# Side-chain changes in a nanobody designed against a Noviherbaspirillum phage tail protein

The target was a phage tail protein from Noviherbaspirillum.

Target sequence: MAFKLAVANTVIVPVKFTVNNAGKEEQHNFSLDCARLMQNEITAKTKQGDGLISDFMKGVTRNWSDQRLVIDDENNPVPFSAEAFDVMLSLPGLPAVAFNSYLKECGAKEKN

Starting nanobody, numbered sequentially: QVQLQESGGGLVQPGGSLRLSCTASESNITIFIMGWYRQISGKERELVARIFVEVGLTDYSDSVKGRFTITRDNTKNTVYLQMNSLKRGDTAVYYCNAIALRGSRDLNIWGQGTQVTVSS

Predicted structure:
């Protein structure tokens, strides 16, 4: 007999941060649509060493919504692609912020 | 510069216990993963135990499960490795590792290592 959890196989991961853009603090608040991994899958997909967080996030992220960080030449936000996500993850610190939020969303949360 | 301060190594008899500690030297960093690796002489560095700080998820190598416990002090950027039922095969240099963020800067930090020797 096989068992499964009664949860969706995806999670919506909120990403919120600020950047200094030409002396101006700009706030970003958007979402990533990610594959939901179980505890053993998270441990198996995390590696020692360089690039661990970025590589993990690239492996689980399937889409984004409401992001205005990655734009085209006409300053329009672009649709999700692996290439566009690489650009997003090149912002120092952003992979860590996204990773931390992903771990929170994949787990059980205590109700207040 | 962020540095890891390790302590607690030493010489112990088989079956004995040691407790390692590791503290990040700077208070304005956010640690995402912290843990311990070891290098047995002549071999590659291997995972011993680590903790994913935000969710409390722990990951142990099969060789230490049930004998070693990693814990974290939320107030000090410190992790502890309680090593019980030590075996001669646990003899190694133990390195603390932290994956962290300082401001917008990603950090992958290694300690200097502390020797653990299990000898009868």
């Amino acid at each position: 007999m096989a068992f499964k959890l009664a949860v969706a196989n995806t999670v919506i991961v909120p990403v919120k941060f600020t950047v200094n853009n030409a002396g101006k603090e700009e706030q970003h608040n958007f979402s990533l649509d990610c594959a939901r991994l179980m505890q053993n899958e998270i441990t198996a997909k995390t590696k020692q060493g360089d690039g661990l967080i970025s590589d993990f996030m690239k492996g689980v992220t399937r889409n984004w919504s409401d992001q205005r960080l990655v734009i085209d030449d006409e300053n329009n936000p672009v649709p999700f692609s692996a290439e566009a996500f690489d650009v997003m993850l090149s912002l120092p610190g952003l992979p860590a912020v996204a990773f931390n939020s992903y771990l929170k969303e994949c787990g059980a949360k205590e109700k207040n | 510069q962020v540095q890891l301060q390790e302590s607690g190594g030493g010489l112990v008899q088989p079956g004995g216990s040691l407790r390692l500690s590791c503290t990040a030297s700077e208070s304005n960093i956010t640690i995402f993963i912290m843990g311990w690796y070891r290098q047995i002489s002549g071999k590659e560095r291997e995972l011993v135990a680590r903790i994913f700080v935000e969710v409390g998820l722990t990951d142990y190598s099969d060789s230490v499960k049930g004998r070693f416990t990693i814990t974290r002090d939320n107030t000090k950027n410190t992790v502890y490795l309680q090593m019980n039922s030590l075996k001669r095969g646990d003899t190694a240099v133990y390195y603390c590792n932290a994956i962290a963020l300082r401001g917008s800067r990603d950090l992958n930090i290694w300690g200097q290592g502390t020797q653990v020797t299990v000898s009868s």

All structures were generated computationally, and effects on binding were predicted from them rather than measured.

## 1. Ile33Val

Ile33Val shortened a CDR1 residue of the binder that only grazed target Leu52 and Phe99. The change made predicted binding weaker, so the starting design remained the parent, the best design so far. The mutant could not be placed reliably on the target, and such slight original contacts did not explain the loss.

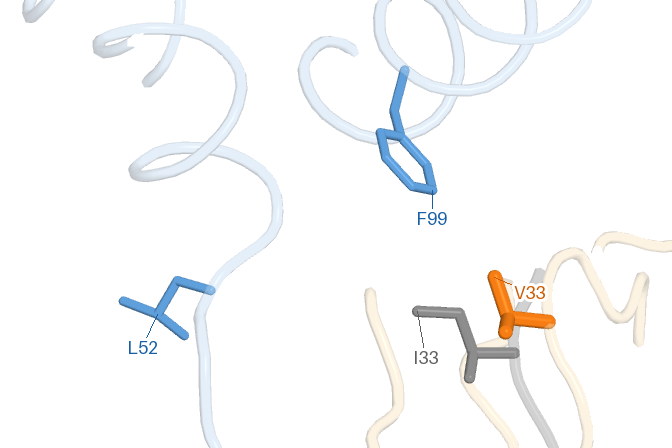
Ile33Val beside target Leu52 and Phe99, with the old side chain in gray, the new one in orange and target residues in blue. Only one of the repeated predictions is pictured each time, with dashes for its possible hydrogen bonds; some don't hold up in repeat predictions, and the text doesn't count them.

## 2. Phe52Ile

In the binder's CDR2, Phe52 lay against target Ile42, Phe99 and Leu103. Phe52Ile left the nanobody a weaker binder in the prediction and was dropped. No dependable complex emerged. Isoleucine is also hydrophobic, so this patch probably needed the reach or flat face of the ring.

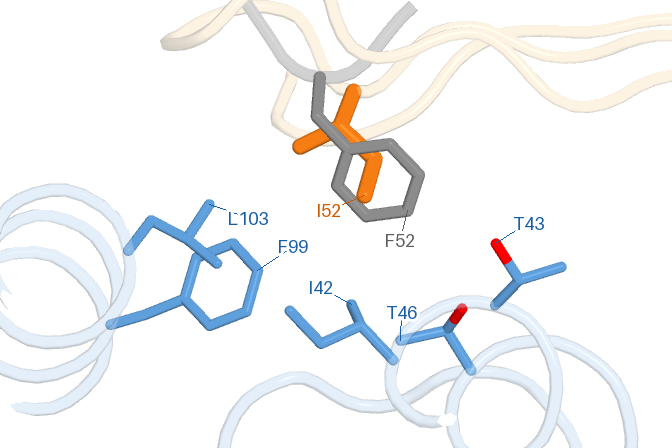
Phe52Ile with target Ile42, Thr43, Thr46, Phe99 and Leu103.

## 3. Leu57Arg + Ile99Leu

Binder Leu57, in CDR2, rested on target Gln39, and binder Ile99, in CDR3, on target Ile53. Leu57Arg + Ile99Leu was modelled as a probable impairment, and the parent was kept. The mutant's binding mode was uncertain, and the effect of the new charge could not be separated from that of the altered branching.

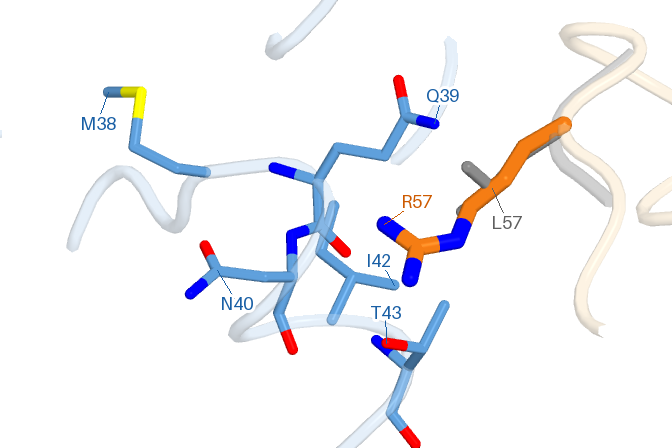
Leu57Arg, laid onto the parent's pose, with target Met38, Gln39, Asn40, Ile42 and Thr43.

## 4. Ile33Gln + Asp59Asn

Ile33Gln + Asp59Asn put amides in place of an isoleucine that brushed target Leu52 and Phe99 and an aspartate that sat against target Thr43. In the model, the pair appeared to leave the nanobody worse at binding and was not retained. With no reliable structure, either added polarity at binder position 33 or lost charge at 59 could have been responsible.

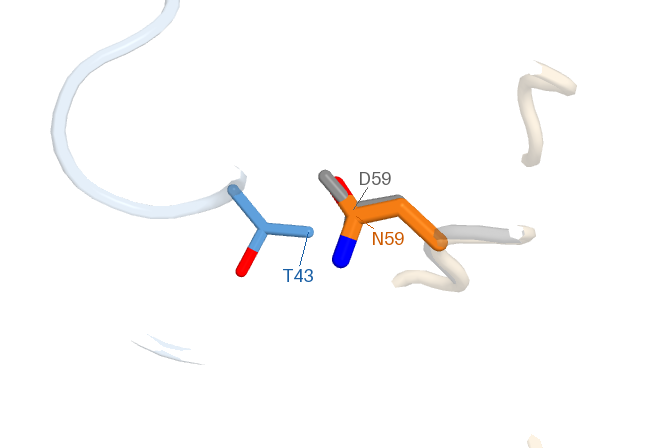
Asp59Asn, laid onto the parent's pose, with target Thr43.

## 5. Leu101Lys + Asp106Leu

In the binder's CDR3, Leu101 touched target Gly93 and Ala96, whereas binder Asp106 had no consistent partner. Leu101Lys + Asp106Leu made computed binding weaker, and the parent stood. The new contacts could not be established. Lysine may have suited the small nonpolar patch poorly, although losing the aspartate could also have contributed.

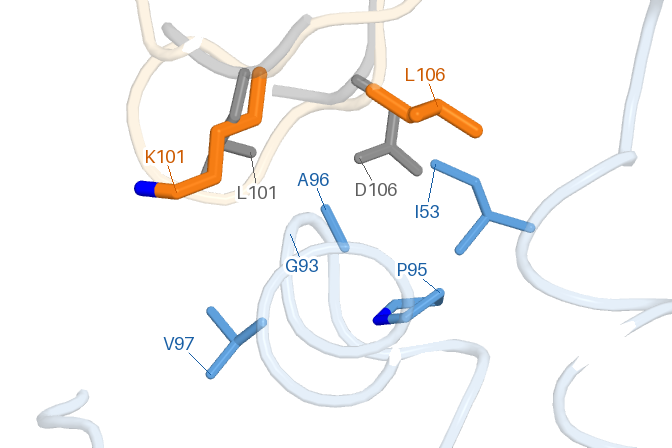
Leu101Lys + Asp106Leu, laid onto the parent's pose, with target Ile53, Gly93, Pro95, Ala96 and Val97.

## 6. Leu57Tyr

Leu57Tyr replaced the binder leucine that rested on target Gln39. It left the nanobody a roughly equally good binder in the prediction, and the parent kept its leucine. The tyrosine both lay against target Gln39 and hydrogen-bonded to it, while binder Arg50 gained packing against target Thr46. The site seemed to have room for a ring, but the new hydrogen bond may only have replaced one to water.

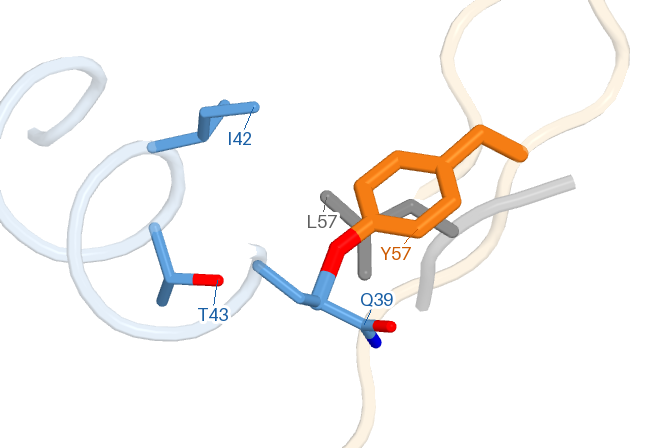
Leu57Tyr with target Gln39, Ile42 and Thr43.

## 7. Arg50Leu

Arg50, in the binder's CDR2, hydrogen-bonded to the backbone of target Thr43 and Thr46 and to the latter's side chain. Arg50Leu was predicted to be a probable impairment and was discarded. No well-defined complex was obtained. A leucine side chain cannot donate hydrogen bonds, which likely accounted for the loss.

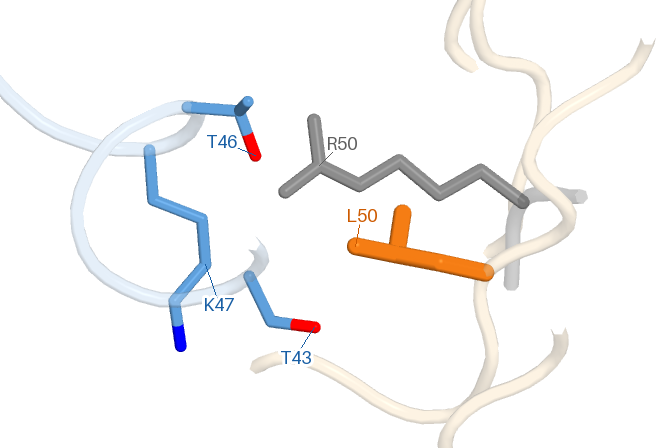
Arg50Leu with target Thr43, Thr46 and Lys47.

## 8. Asp106Ala

Asp106Ala removed a binder carboxylate that made no persistent contact with the target. In the model, it appeared to leave the nanobody worse at binding, so the aspartate stayed. The mutant's placement was unresolved, and the parent's contacts offered no explanation. An influence on the shape of CDR3 was one possibility.

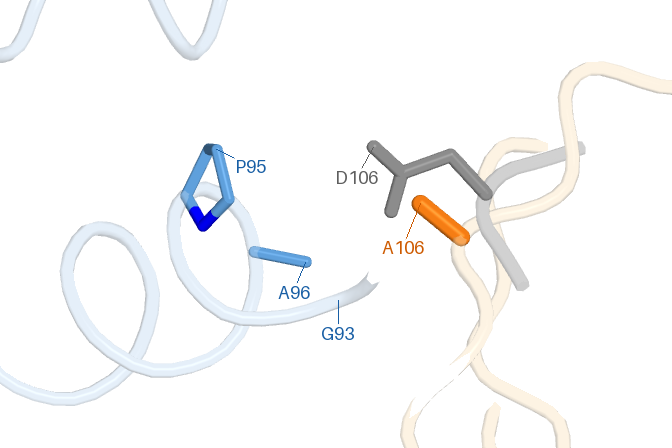
Asp106Ala with target Gly93, Pro95 and Ala96.

## 9. Ile99Asn

Ile99Asn exchanged the binder isoleucine that met target Ile53 for a polar residue of similar length. It made predicted binding weaker and was not carried forward. Although no trustworthy pose resulted, an amide would plausibly be a poor partner for the hydrocarbon side chain of target Ile53.

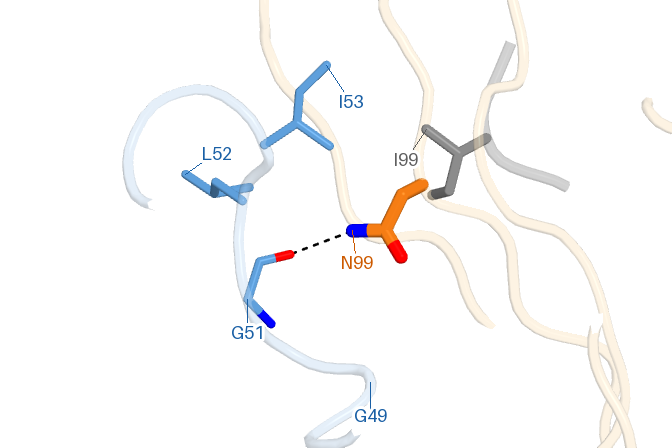
Ile99Asn with target Gly49, Gly51, Leu52 and Ile53.

## 10. Arg50Asp

Arg50Asp reversed the charge of the binder residue that hydrogen-bonded to target Thr43 and Thr46. The nanobody was left a weaker binder by computation, and the parent was unchanged. The mutant had no clear orientation on the target. Like leucine, aspartate lacks the length and donor groups of arginine, suggesting a shared cause.

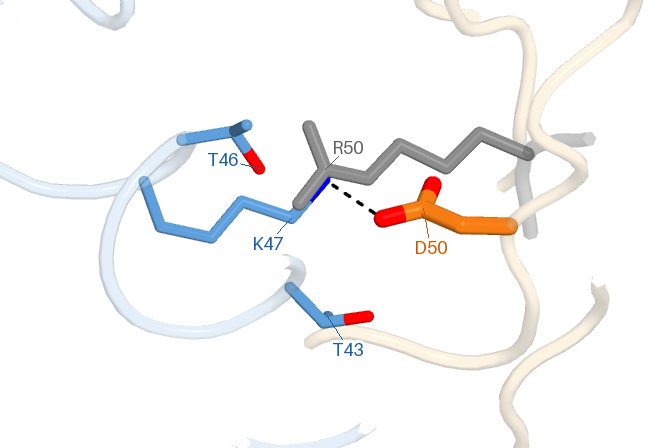
Arg50Asp with target Thr43, Thr46 and Lys47.

## 11. Phe32Trp

Phe32, in the binder's CDR1, lay against target Ala96 and Asn100. Phe32Trp was modelled as a probable impairment and was set aside. The contacts of the tryptophan could not be assigned, but its larger ring system may have been too bulky to sit against this target helix.

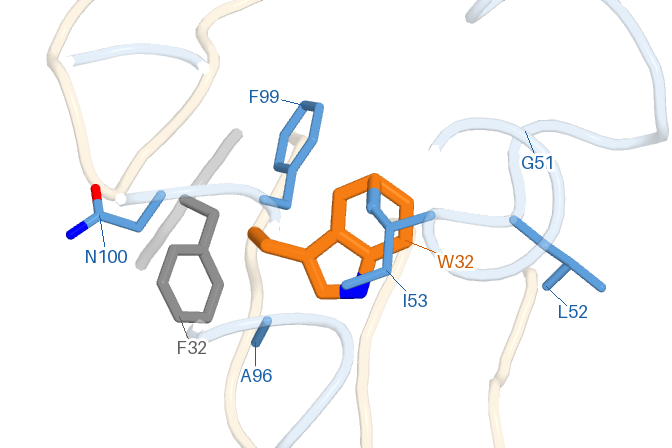
Phe32Trp with target Gly51, Leu52, Ile53, Ala96, Phe99 and Asn100.

## 12. Arg50Gly + Ile99Pro

Arg50Gly + Ile99Pro replaced both the arginine bonded to target Thr43 and Thr46 and the isoleucine beside target Ile53. In the model, the pair appeared to leave the nanobody worse at binding, and neither change was kept. No convincing complex formed. Loss of the arginine's hydrogen bonds was a likely factor, and either new residue could also have disturbed the binder's backbone.

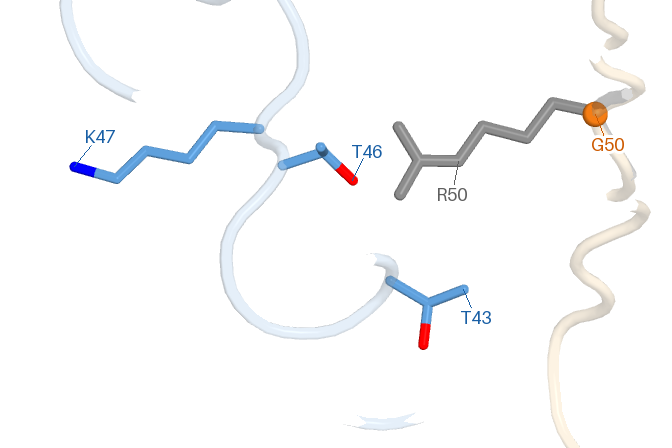
Arg50Gly, laid onto the parent's pose, with target Thr43, Thr46 and Lys47.

## 13. Asp59Pro

Binder Asp59 sat against target Thr43. Asp59Pro made expected binding weaker, and the starting design continued as the parent. The mutant could not be positioned with confidence. Proline both removes the carboxylate and constrains the backbone, and either effect might have unsettled CDR2.

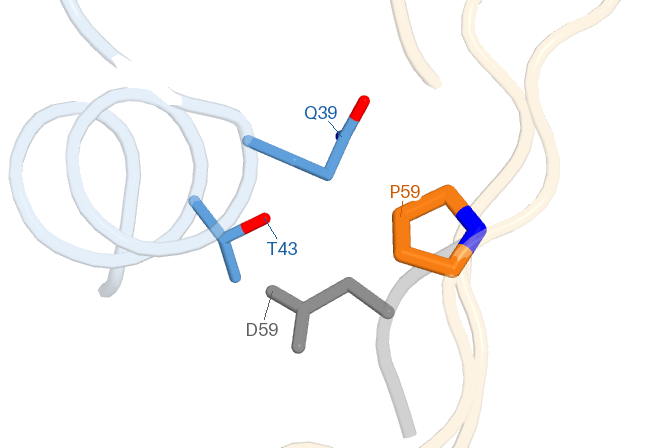
Asp59Pro with target Gln39 and Thr43.

## 14. Ile99Trp

Ile99Trp placed a large aromatic side chain where the binder's isoleucine had touched target Ile53. It left the nanobody a stronger binder in the prediction, and this mutant became the parent.

The tryptophan lay against target Thr46, Gly51, Leu52 and Ile53 and hydrogen-bonded to the backbone of target Gly49. Tyr37, in the binder's framework, gained hydrogen bonds to the backbone of target Lys47 and Gly49 and packed against that glycine, while binder Phe52 lost contact with target Phe99. Glycines leave a loop's backbone accessible, and the indole probably suited this one by offering both a broad face and a hydrogen-bond donor.

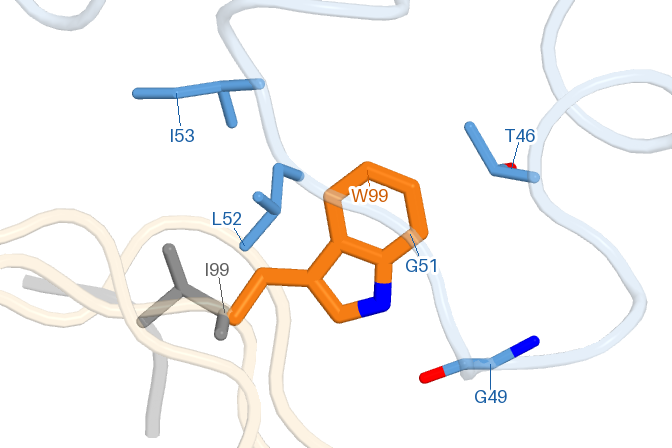
Ile99Trp with target Thr46, Gly49, Gly51, Leu52 and Ile53.

## 15. Ile33Val + Leu57Met

In the new parent, binder Ile33 touched target Thr46, and binder Leu57 still rested on target Gln39. Ile33Val + Leu57Met was modelled as a probable improvement, and both changes were carried forward.

The valine met target Phe99, and the methionine reached target Ile42 as well as Gln39. Binder Phe52 regained target Phe99, the backbone of binder Thr58 hydrogen-bonded to target Gln39, and binder Asp59 hydrogen-bonded to target Thr43. In exchange, binder Arg50 and Trp99 lost their bonds to the backbone of target Thr43 and Gly49, respectively, and binder Asn97 no longer packed against that glycine.

Flexible methionine may have fitted the target helix more closely, but neither change was tested alone in this parent. Ile33Val had been unfavorable in the starting design, so its cost was either outweighed here or depended on its neighbors.

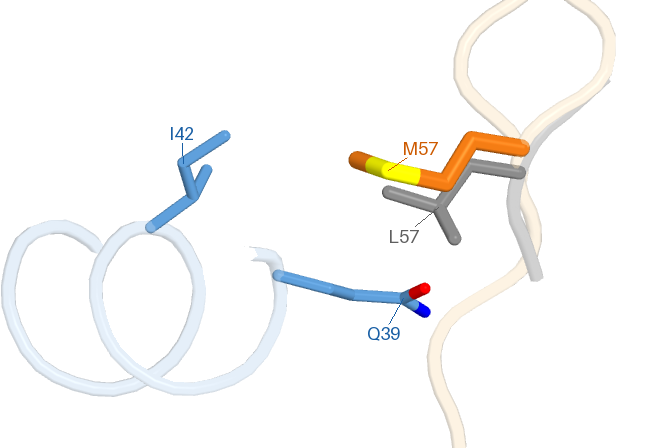
Leu57Met with target Gln39 and Ile42.

## 16. Phe32Tyr + Phe52Leu

Binder Phe32 now contacted target Ile53, Ala96, Phe99 and Asn100, and binder Phe52 contacted target Ile42, Phe99 and Leu103. In the model, Phe32Tyr + Phe52Leu appeared to leave the nanobody far worse at binding, and the parent was retained. No reliable pose was found. Enlarging binder residue 32 and removing the ring at 52 had each been unfavorable earlier, so both may have contributed.

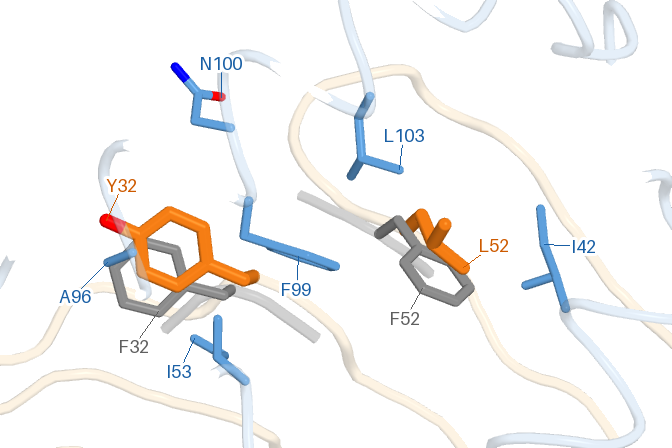
Phe32Tyr + Phe52Leu with target Ile42, Ile53, Ala96, Phe99, Asn100 and Leu103.

## 17. Phe32Leu

Phe32Leu substituted a smaller aliphatic side chain for the binder ring that lay against target Ile53, Ala96, Phe99 and Asn100. It made predicted binding stronger, and the mutant became the parent.

The leucine kept the contacts with target Ile53, Ala96 and Phe99 and gave up Asn100. Binder Trp99 picked up packing against target Gly51, as did binder Leu101 against target Pro95. Binder Gly103 formed a backbone-to-backbone hydrogen bond with target Gly93, although binder Ser104 lost target Pro92. A compact hydrophobic residue may have preserved the nonpolar contacts while letting CDR3 settle more closely.

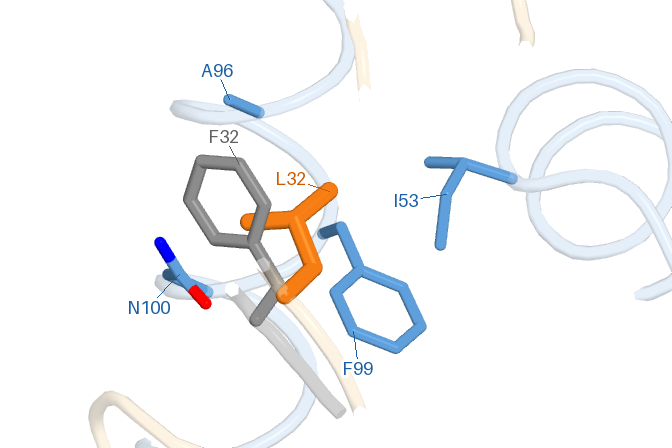
Phe32Leu with target Ile53, Ala96, Phe99 and Asn100.

## 18. Leu32Asn + Met57Leu

Binder Leu32 touched target Ile53, Ala96 and Phe99, and binder Met57 by now touched only target Gln39. Leu32Asn + Met57Leu left the nanobody a much weaker binder in the prediction and was not adopted.

The asparagine retained target Ile53 and Phe99 but not Ala96, and the leucine only skimmed target Gln39. Binder Phe52 lost target Ile42, and binder Asp106 lost a hydrogen bond to the backbone of target Ile53, while binder Ser104 recovered target Pro92. Burying an amide among nonpolar residues was a plausible cost, though it could not be separated from the removal of methionine.

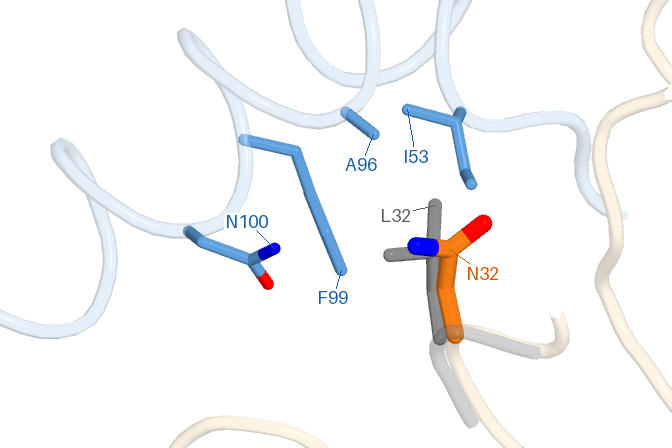
Leu32Asn with target Ile53, Ala96, Phe99 and Asn100.

## 19. Ser104Gly + Asp106Ser

In this parent, binder Ser104 lay against target Ser90 and Pro95 and hydrogen-bonded to the Ser90 backbone. Binder Asp106 lay against target Leu52 and Ser54, hydrogen-bonding to the backbone of target Ile53 and Ser54 and to the Ser54 side chain. Ser104Gly + Asp106Ser was modelled as a probable impairment, and a large one, so the parent was kept.

The glycine made only glancing contact with target Pro92, Gly93 and Pro95, and the new serine retained just the packing against target Leu52. Hydrogen bonds from binder Asn97 and Gly103 to target Gly49 and Gly93, respectively, also disappeared. Together, the changes probably loosened a polar network that held CDR3 against the target's loops.

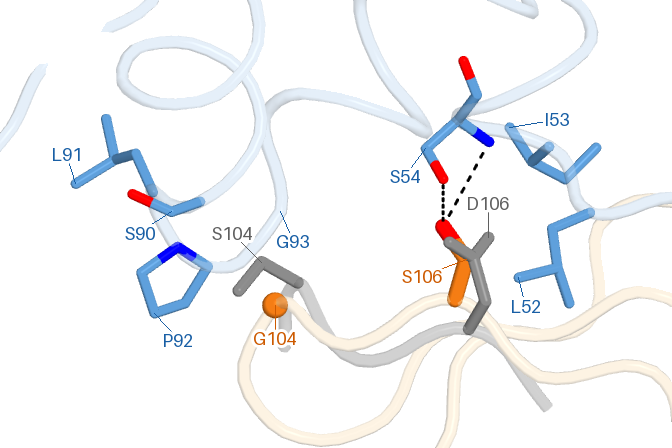
Ser104Gly + Asp106Ser with target Leu52, Ile53, Ser54, Ser90, Leu91, Pro92 and Gly93.

## Final design

The best design was mutant 17, which carried Phe32Leu + Ile33Val + Leu57Met + Ile99Trp. It was predicted to bind far better than the starting nanobody, with moderate confidence in its modelled interface.

Final sequence: QVQLQESGGGLVQPGGSLRLSCTASESNITILVMGWYRQISGKERELVARIFVEVGMTDYSDSVKGRFTITRDNTKNTVYLQMNSLKRGDTAVYYCNAWALRGSRDLNIWGQGTQVTVSS

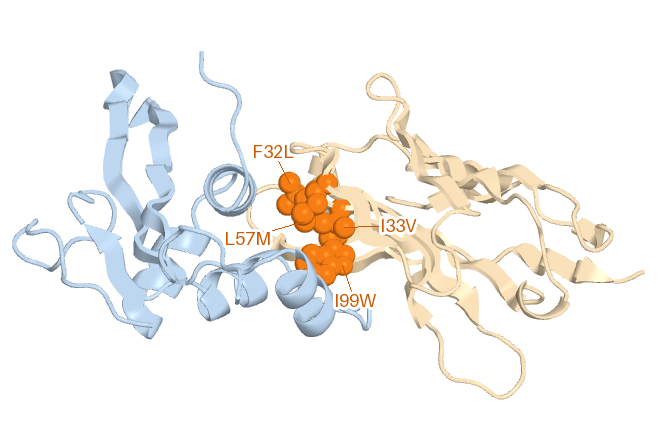
The whole final complex, with the target in pale blue, the binder in pale orange and side chains that differ from the start as orange spheres.

## What the predictions favored

The predictions favored hydrophobic side chains matched in size to each part of the target. Tryptophan at binder position 99 covered target Thr46 and the loop through Gly51 and Ile53. Position 32 preferred compact leucine against target Ile53, Ala96 and Phe99, whereas position 52 did best with phenylalanine against target Ile42, Phe99 and Leu103. Binder Val33 and Met57 were supported only as a pair, in the presence of Trp99.

Around this core, the favored design made hydrogen bonds largely to the target's backbone. Binder Arg50 supplied a long donor for target Thr46, and binder Tyr37 reached target Lys47 and Gly49. Binder Asp59, Ser104 and Asp106 provided short polar partners for target Thr43, Ser90 and Ser54, respectively. Of these binder residues, Tyr37 was never varied and Ser104 was never changed alone.

Single changes to the binder argued against tryptophan at 32, isoleucine at 52, asparagine at 99, proline at 59 and leucine or aspartate at 50. They also argued against trimming Asp106 to alanine, even when it showed no steady contact. Polar residues at 32 and lysine at 101 were disfavored too, but only in double mutants.